# Side-chain substitutions in a minibinder against a PIN domain protein

The target was a PIN domain-containing protein from Halobacteriaceae, possibly represented here by a single domain. Its site consisted of helices and adjoining loops, where hydrophobic side chains lay among acidic and basic ones.

Target sequence: MVRAVVDANVLFADRSRRDAFHDRASESMDAVDQGDLPLVHVLSQNLMEALASIQKNTTWGRAVETFQYLEDSKNIELVHPTESDQADGQVIFIRERNLELADAVTAAYMNRVGIEYVYSFDDDFDRFDTITRLSTADNPYA

Starting minibinder, 65 residues: MKKKKRPWSEKQYKLVNQASSPFLQEEAIEYFEENFGEAKKSKIKLPPPSKKSELFRKMLKRRRR

Predicted starting complex, target first:
């Protein structure tokens, strides 16, 4: 089974027409819906970040619609880091200057479950030799 | 050593002891000793050997250049 992670900024940009990355995010999420990309994992911290940003920049109702979309999609799996992922993420965070804790936990999760690819517009993941960041709707397994 | 020396908190020992690999455990110990004070060695548990140690080492190596 081929899998990838989707970062919060892709989820947010998909729902924000004025975001500079909106067109690319929408193309990626459309490809997920069509079954053209790997099954995507959304970590709980990225879900929380994306929905909070959508709510703040649009409406609560739009955030609820986004949550329902993510929950209902058969090509999207909402997942939680373990306590061990959180601990590993915290160690990465304290050793990696300017990395956000949520990204460190994401990296620890990806390493534990063996996922190489993340869809993200943020270059912070580029520091990890075990992670390949995708900023377009490319399927790395095709 | 520019930081105040303090005894480690129980949460710091918990973080170190939850590390999934010897490499990450050592990274956490090193950070806390640099910033807070020497660990009580009797409160640190060895994690099981893990293939993750090599992956995390690769994961962080490039940054250290």
């Amino acid at each position: 089974m081929v899998r990838a992670v989707v970062d919060a900024n892709v989820l947010f940009a998909d729902r924000s027409r004025r975001d500079a990355f909106h067109d690319r995010a929408s193309e990626s999420m459309d490809a997920v819906d069509q079954g053209d990309l790997p099954l995507v994992h959304v970590l709980s911290q990225n879900l929380m970040e994306a929905l909070a940003s959508i709510q703040k920049n649009t409406t609560w109702g739009r955030a609820v619609e986004t949550f329902q979309y993510l929950e209902d999609s058969k090509n999207i799996e909402l997942v939680h880091p373990t306590e061990s992922d959180q601990a590993d993420g915290q160690v990465i965070f304290i050793r990696e200057r300017n990395l956000e804790l949520a990204d460190a936990v994401t990296a620890a999760y990806m390493n534990r479950v063996g996922i190489e690819y993340v869809y993200s517009f943020d270059d912070d993941f580029d520091r990890f030799d075990t992670i390949t960041r995708l900023s377009t709707a490319d399927n790395p397994y095709a | 050593m520019k930081k105040k020396k303090r005894p480690w908190s129980e949460k710091q020992y918990k973080l170190v002891n939850q590390a999934s690999s010897p490499f990450l455990q050592e990274e956490a110990i090193e950070y806390f000793e640099e910033n807070f004070g020497e660990a009580k060695k009797s409160k640190i548990k060895l994690p099981p050997p893990s293939k993750k140690s090599e992956l995390f080492r690769k994961m962080l190596k490039r940054r250290r250049r």

All structures and effects on binding were computed rather than measured. Each trial modified the best design so far, called the working design, and was compared with it. The starting design could not be placed reliably on the target.

## Trial 1. L15->E/E30->R/R63->K

With L15->E/E30->R/R63->K, the binder was predicted to grip the target worse. The substitutions made a hydrophobic position in helix 1 acidic, reversed a charge in helix 2 and exchanged basic residues in helix 3. Neither design had a dependable binding mode, so contacts could not explain the decline. The starting design was retained.

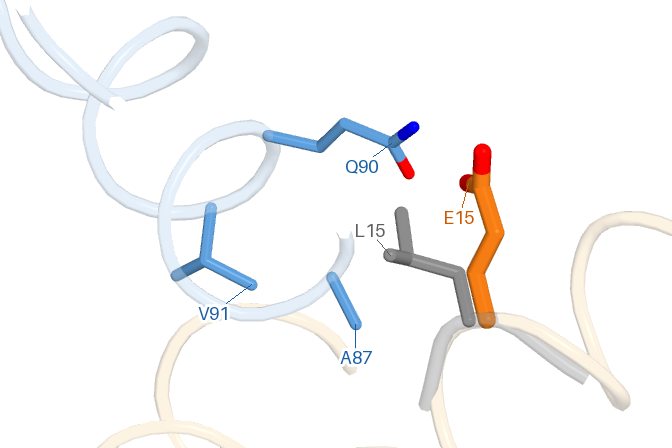
L15->E near target A87, Q90 and V91, with the old side chain in gray, the new in orange and target residues in blue. Here and below, any dashes link polar atoms that lie close in one sampled model; only those that persist from model to model count as bonds in the text.

## Trial 2. L60->F

The L60->F substitution enhanced predicted affinity. The binder now adopted a defined position, with F60 in helix 3 resting against target I92, E96 and F128. The broad ring plausibly helped to seat the helix on the nonpolar surfaces of I92 and F128. This variant became the working design.

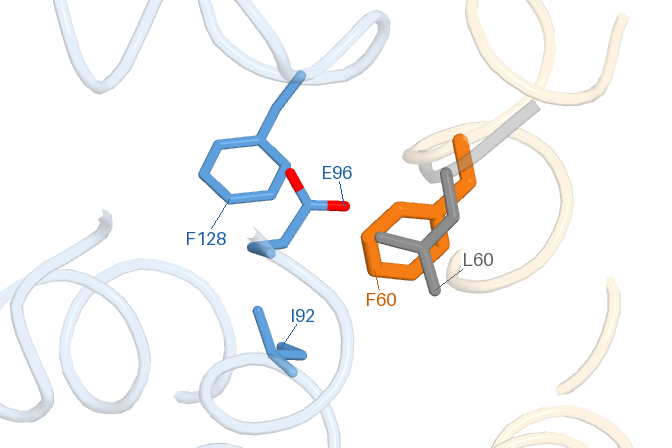
L60->F beside target I92, E96 and F128.

## Trial 3. S20->R/L55->A/K61->D

Once S20->R/L55->A/K61->D was in the sequence, expected affinity was lower, and the variant was discarded. Binder loop residue S20 had hydrogen-bonded to target D88 through both backbone and side chain, whereas L55 had only grazed target N111 and T130, and K61 target D129. No reliable placement remained. Arginine may have been too bulky to replace serine, although its effect was not isolated.

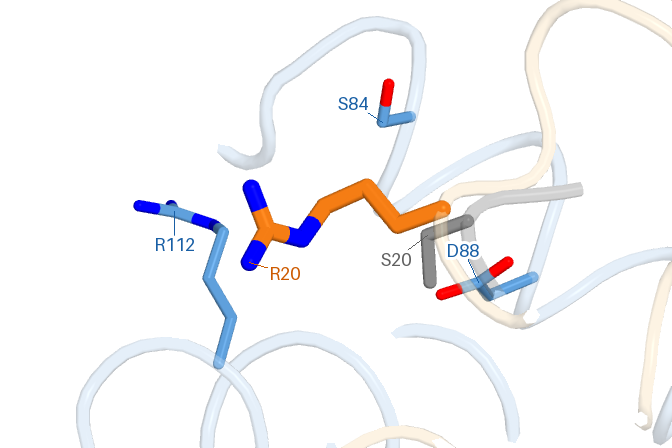
S20->R with target S84, D88 and R112.

## Trial 4. K52->Q

With K52->Q, the binder ranked alongside the working design in predicted binding. In helix 3, lysine had only brushed target R112, while glutamine packed against it. Removing a positive charge beside arginine was chemically reasonable but brought no evident gain, and K52 stayed.

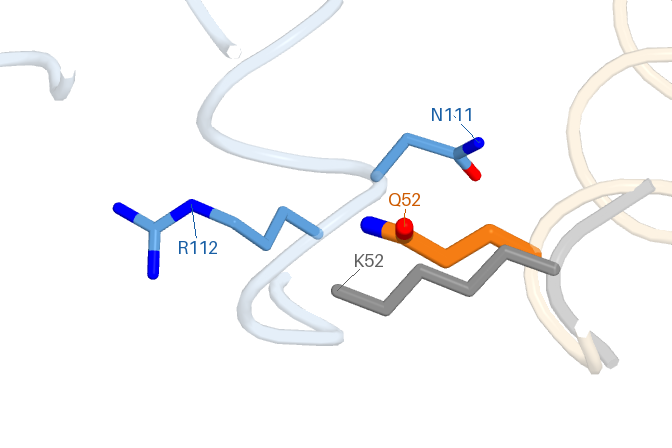
K52->Q near target N111 and R112.

## Trial 5. L24->D/E27->L/M59->P

With L24->D/E27->L/M59->P, the modelled grip was far worse, and the variant, which had no settled position, was rejected. In binder helix 2, L24 had packed against target D88 and V91, and E27 had formed a salt bridge with target R95. Binder M59 had lain against target A107, N111, F128 and T130, its backbone hydrogen-bonded to that of D129. Aspartate probably repelled D88 and proline probably distorted helix 3, but their effects could not be separated.

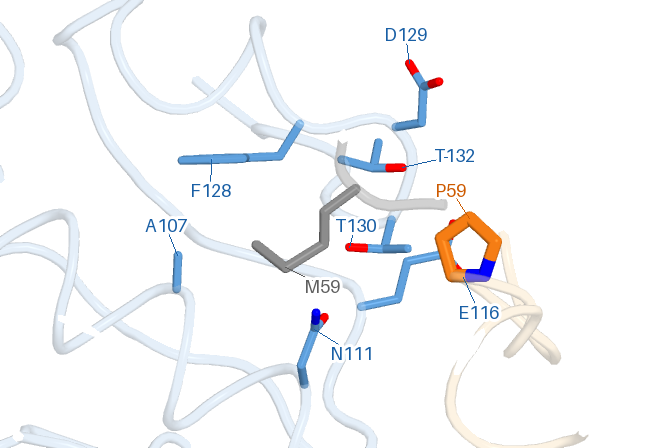
M59->P, overlaid on the earlier design's pose, with target residues including A107, N111, F128, D129 and T130.

## Trial 6. Y31->E/E34->D/L55->Y

The Y31->E/E34->D/L55->Y substitutions greatly reduced predicted affinity and were dropped. In helix 2, Y31 had covered target I94 and R95, and E34 had paired with the charge of R95. The variant could not be positioned with confidence. Loss of the ring, the shorter reach of aspartate or crowding by Y55 near target N111 could each have contributed.

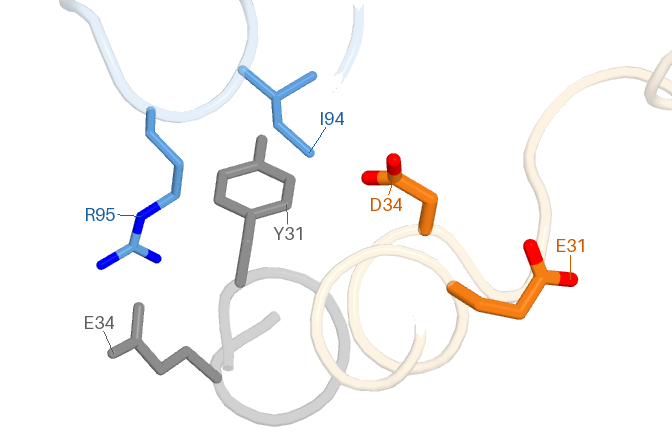
Y31->E/E34->D, overlaid on the earlier design's pose, beside target I94 and R95.

## Trial 7. Q18->K/L55->Q/M59->L

Once Q18->K/L55->Q/M59->L was introduced, computed affinity was lower, so the working design stood. The binding mode again became uncertain. Binder Q18 had only skimmed target S84, A87 and D88, and L55 had been similarly peripheral. The extensively packed M59 was therefore the likeliest loss, perhaps because branched leucine could not follow the path of flexible methionine.

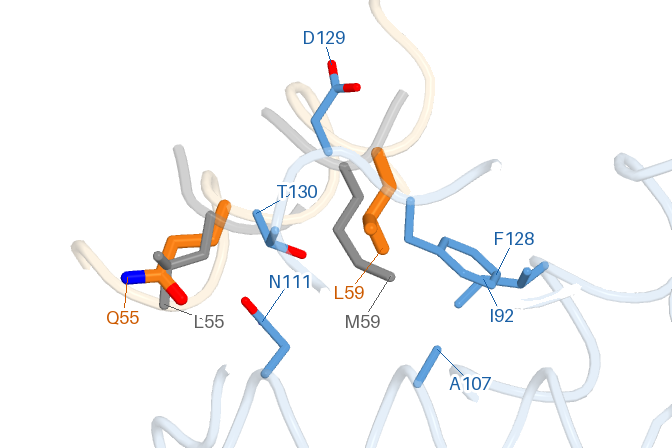
M59->L/L55->Q with target I92, A107, N111, F128, D129 and T130.

## Trial 8. L24->I/E27->L/R63->D

With L24->I/E27->L/R63->D, the binder was predicted to rank below the working design and was set aside. It had no trustworthy placement. Binder E27 and R63 had formed salt bridges with target R95 and E96, respectively, and L24 had rested on target D88 and V91. An aspartate facing E96 suggested repulsion, though the helix 2 substitutions may also have mattered.

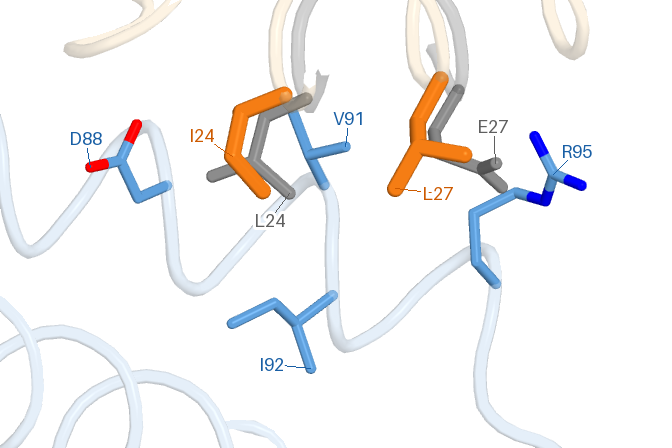
L24->I/E27->L near target D88, V91, I92 and R95.

## Trial 9. K14->R/Q18->L/E27->I

With K14->R/Q18->L/E27->I, the binder was predicted to grip better, and all three substitutions were carried forward. In helix 1, R14 formed a salt bridge with target E83, where lysine had lacked a steady partner. Binder L18 replaced glancing contacts with packing on E83 and a backbone hydrogen bond to target S84. At binder position 27, the salt bridge to target R95 gave way to packing against V91 and R95, suggesting that a nonpolar side chain could serve there.

Elsewhere, binder F56 gained contact with target A108, and M59 with target I92. Binder L15 lost its packing on target V91, while E30 lost its salt bridge to target R95 and Y31 its packing there. No single substitution could be credited.

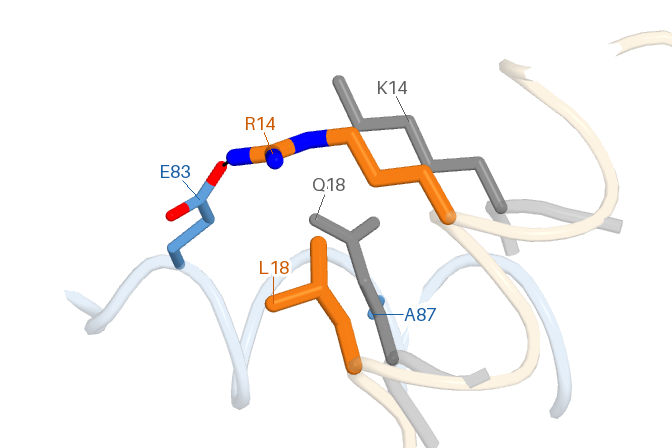
Q18->L/K14->R beside target E83 and A87.

## Trial 10. F60->Y

The F60->Y substitution reduced predicted affinity and was not kept. Tyrosine retained packing against target R95, E96 and F128 but lost I92, and binder K52 lost its hydrogen bond to the backbone of target R112. The added hydroxyl may have been difficult to accommodate on this partly hydrophobic surface.

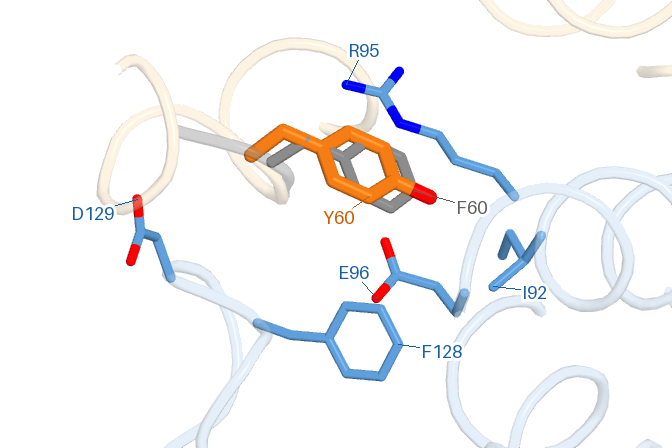
F60->Y with target I92, R95, E96, F128 and D129.

## Trial 11. K58->T

Once K58->T was in the sequence, expected affinity was essentially unchanged, and lysine was retained. In helix 3, K58 had packed against target T130, whereas the shorter threonine scarcely reached D129 and T130. Binder M59 also lost its contact with T130, suggesting that this packing was dispensable.

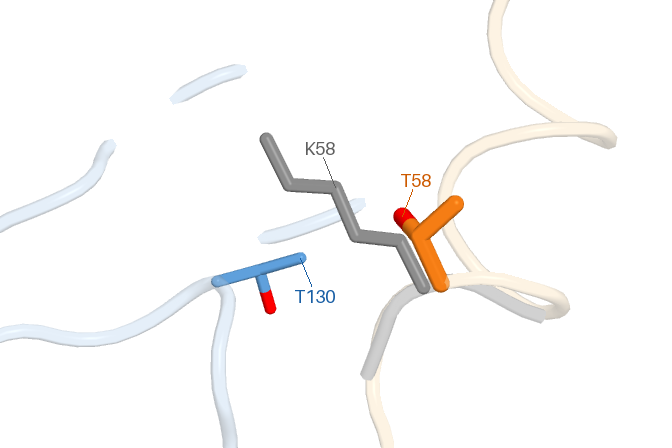
K58->T beside target T130.

## Trial 12. A19->S/K52->Q/L55->Q

With A19->S/K52->Q/L55->Q, the binder ranked above the working design in predicted binding and replaced it. Loop residue A19 had sat loosely by target S84, A87 and D88, and serine added a hydrogen bond to D88. Binder Q52 still packed on target R112 but exchanged a hydrogen bond to that residue's backbone for a backbone hydrogen bond to target N111. Binder Q55 packed on target T130 as well as N111, which leucine had already contacted. Packing against target I92 passed from binder M59 to F56.

Because K52->Q alone had been neutral earlier, the new serine bond was an attractive explanation, but it was not tested separately.

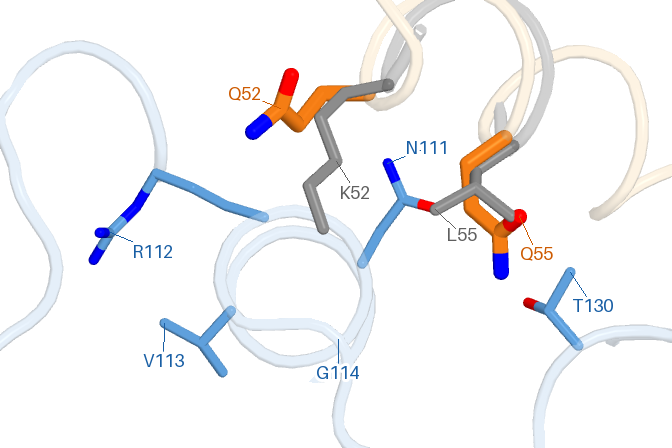
K52->Q/L55->Q with target N111, R112, V113, G114 and T130.

## Trial 13. P47->K

With P47->K, the modelled grip improved, and the substitution was adopted. Neither residue at this loop position contacted the target consistently. Binder M59 regained target I92, while Q52 lost its bond to target N111 and Q55 its packing on target T130. These shifts did not clearly explain the gain; removing proline may have let the loop position helix 3 more favorably.

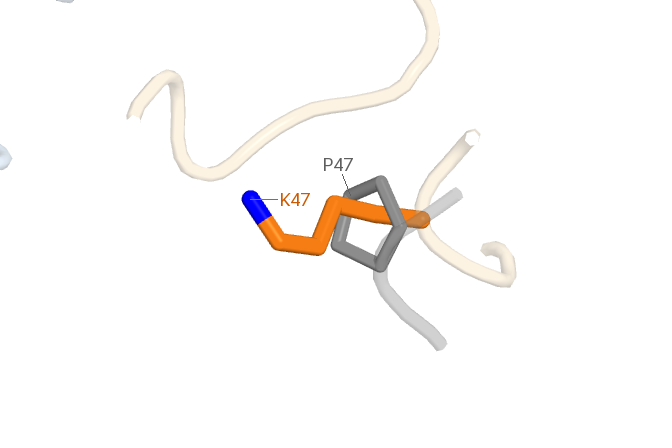
P47->K, with no target residue close enough to be drawn.

## Trial 14. F60->V

The F60->V substitution was about neutral for predicted affinity, and F60 remained. Valine packed only against target R95, giving up I92, E96 and F128. Binder M59 also lost I92, and both M59 and R62 lost backbone hydrogen bonds to target D129. In possible compensation, binder Q52 regained its bond to target N111, and K58 packed on target T130. The aromatic ring thus appeared unnecessary in this more developed interface.

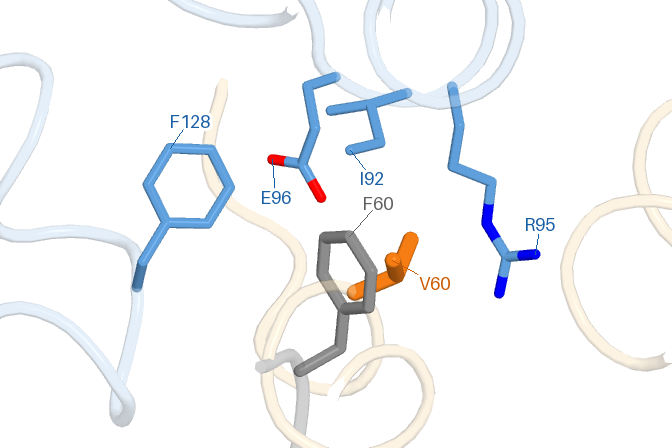
F60->V near target I92, R95, E96 and F128.

## Trial 15. K61->H

Once K61->H was in place, computed affinity was about the same, and the substitution was not adopted. Both side chains in helix 3 only grazed target D129, suggesting that the lysine's charge contributed little.

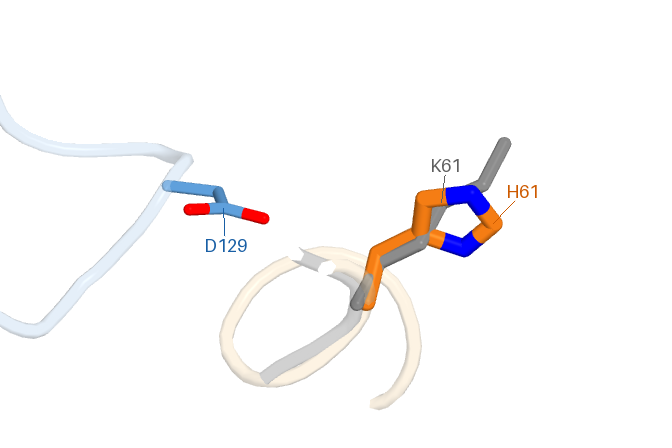
K61->H beside target D129.

## Trial 16. K61->D

With K61->D, the binder was predicted to rank level with the working design, which was retained. A marginal contact with target D129 became a backbone hydrogen bond, without evident benefit. Tolerance of this charge reversal hinted that the decline in trial 3 arose from its other substitutions, although the surrounding sequence had since changed.

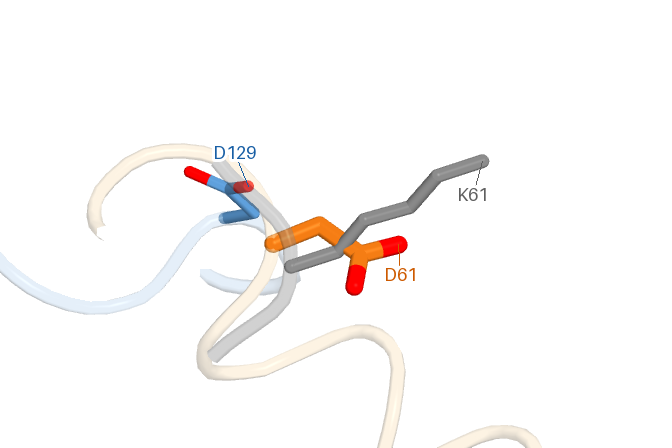
K61->D beside target D129.

## Trial 17. Q55->Y/K58->S/M59->L

With Q55->Y/K58->S/M59->L, the binder was predicted to grip far worse and was rejected. Binder Y55 packed on target N111, which glutamine had only brushed, and position 58 remained marginal. Binder M59 had engaged target I92, A107, N111, F128 and T130 and bonded to the D129 backbone, but leucine kept only F128. Binder F60 also lost F128, and R62 its backbone bond to D129. As in trials 5 and 7, the decline accompanied removal of methionine, which implicated that residue without isolating it.

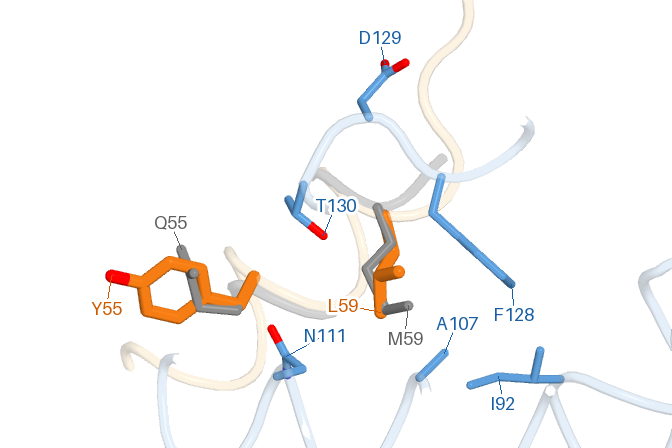
M59->L/Q55->Y with target I92, A107, N111, F128, D129 and T130.

## Trial 18. S53->D

The S53->D substitution enhanced predicted affinity and entered the working design. Neither residue had a persistent target partner, and binder M59 lost its packing on target I92, so contacts did not account for the gain. Aspartate is often favorable near the amino terminus of a helix and may have stabilized helix 3.

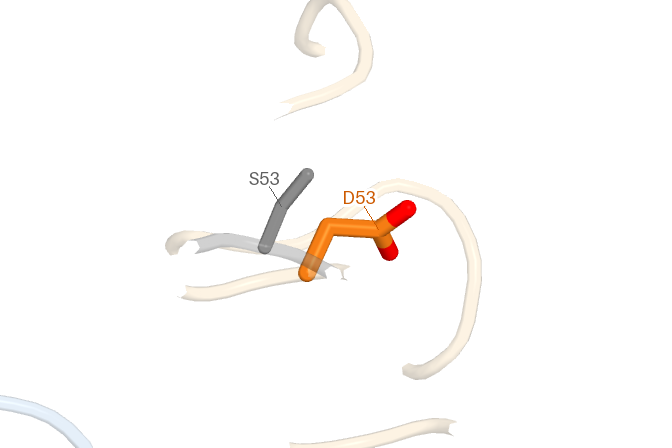
S53->D, with no target residue near enough to appear.

## Trial 19. F23->Y

Once F23->Y was in the sequence, expected affinity was effectively unchanged, and F23 was kept. Neither ring in helix 2 engaged the target steadily, which probably left the added hydroxyl with little influence.

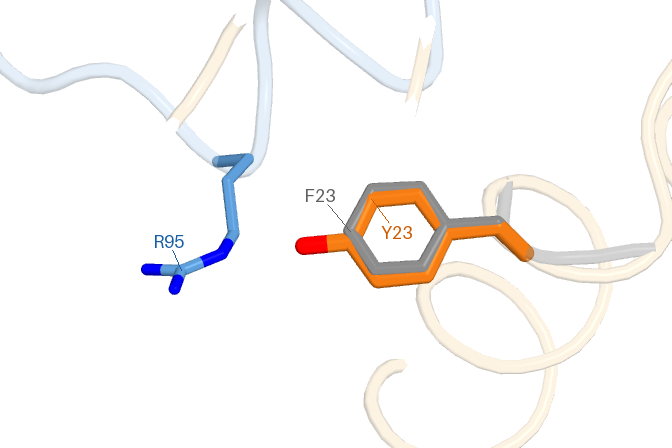
F23->Y with target R95.

## The best design and the preferences of the target

The best design was that of trial 18, carrying K14->R/Q18->L/A19->S/E27->I/P47->K/K52->Q/S53->D/L55->Q/L60->F. It ranked far above the starting design in predicted binding, and its interface was modelled with confidence.

Final sequence: MKKKKRPWSEKQYRLVNLSSSPFLQEIAIEYFEENFGEAKKSKIKLKPPSKQDEQFRKMFKRRRR

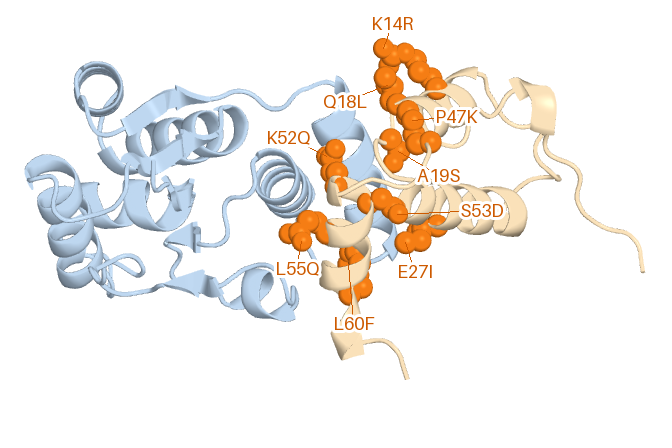
The final complex, with the target in pale blue, the binder in pale orange and side chains differing from the start as orange spheres.

The predictions favored a hydrophobic face on binder helix 3, where F56, M59 and F60 together covered target I92, A107, A108, N111 and F128. Methionine appeared the safest choice at 59, although it was never replaced alone. At 60, phenylalanine outperformed leucine and tyrosine, while valine matched it in a later design. Around this face, binder Q52 and Q55 packed against target R112 and N111, and binder R62 and R63 formed salt bridges with target D129 and E96.

Across the rest of the site, the favored design combined small hydrogen-bonding residues, S19 and S20, at target D88 with a basic R14 at target E83. Binder L15, L24, I27, A28 and Y31 supplied largely nonpolar packing along the target helix from A87 to R95. Away from the interface, K47 and D53 each improved predicted binding, whereas single substitutions at binder positions 23, 58 and 61 made little difference.

The predictions argued directly against tyrosine at binder position 60. Less certainly, because these substitutions came in groups, they disfavored proline or leucine at 59, arginine at 20, tyrosine at 55, and acidic residues at 15, 24, 31 or 63.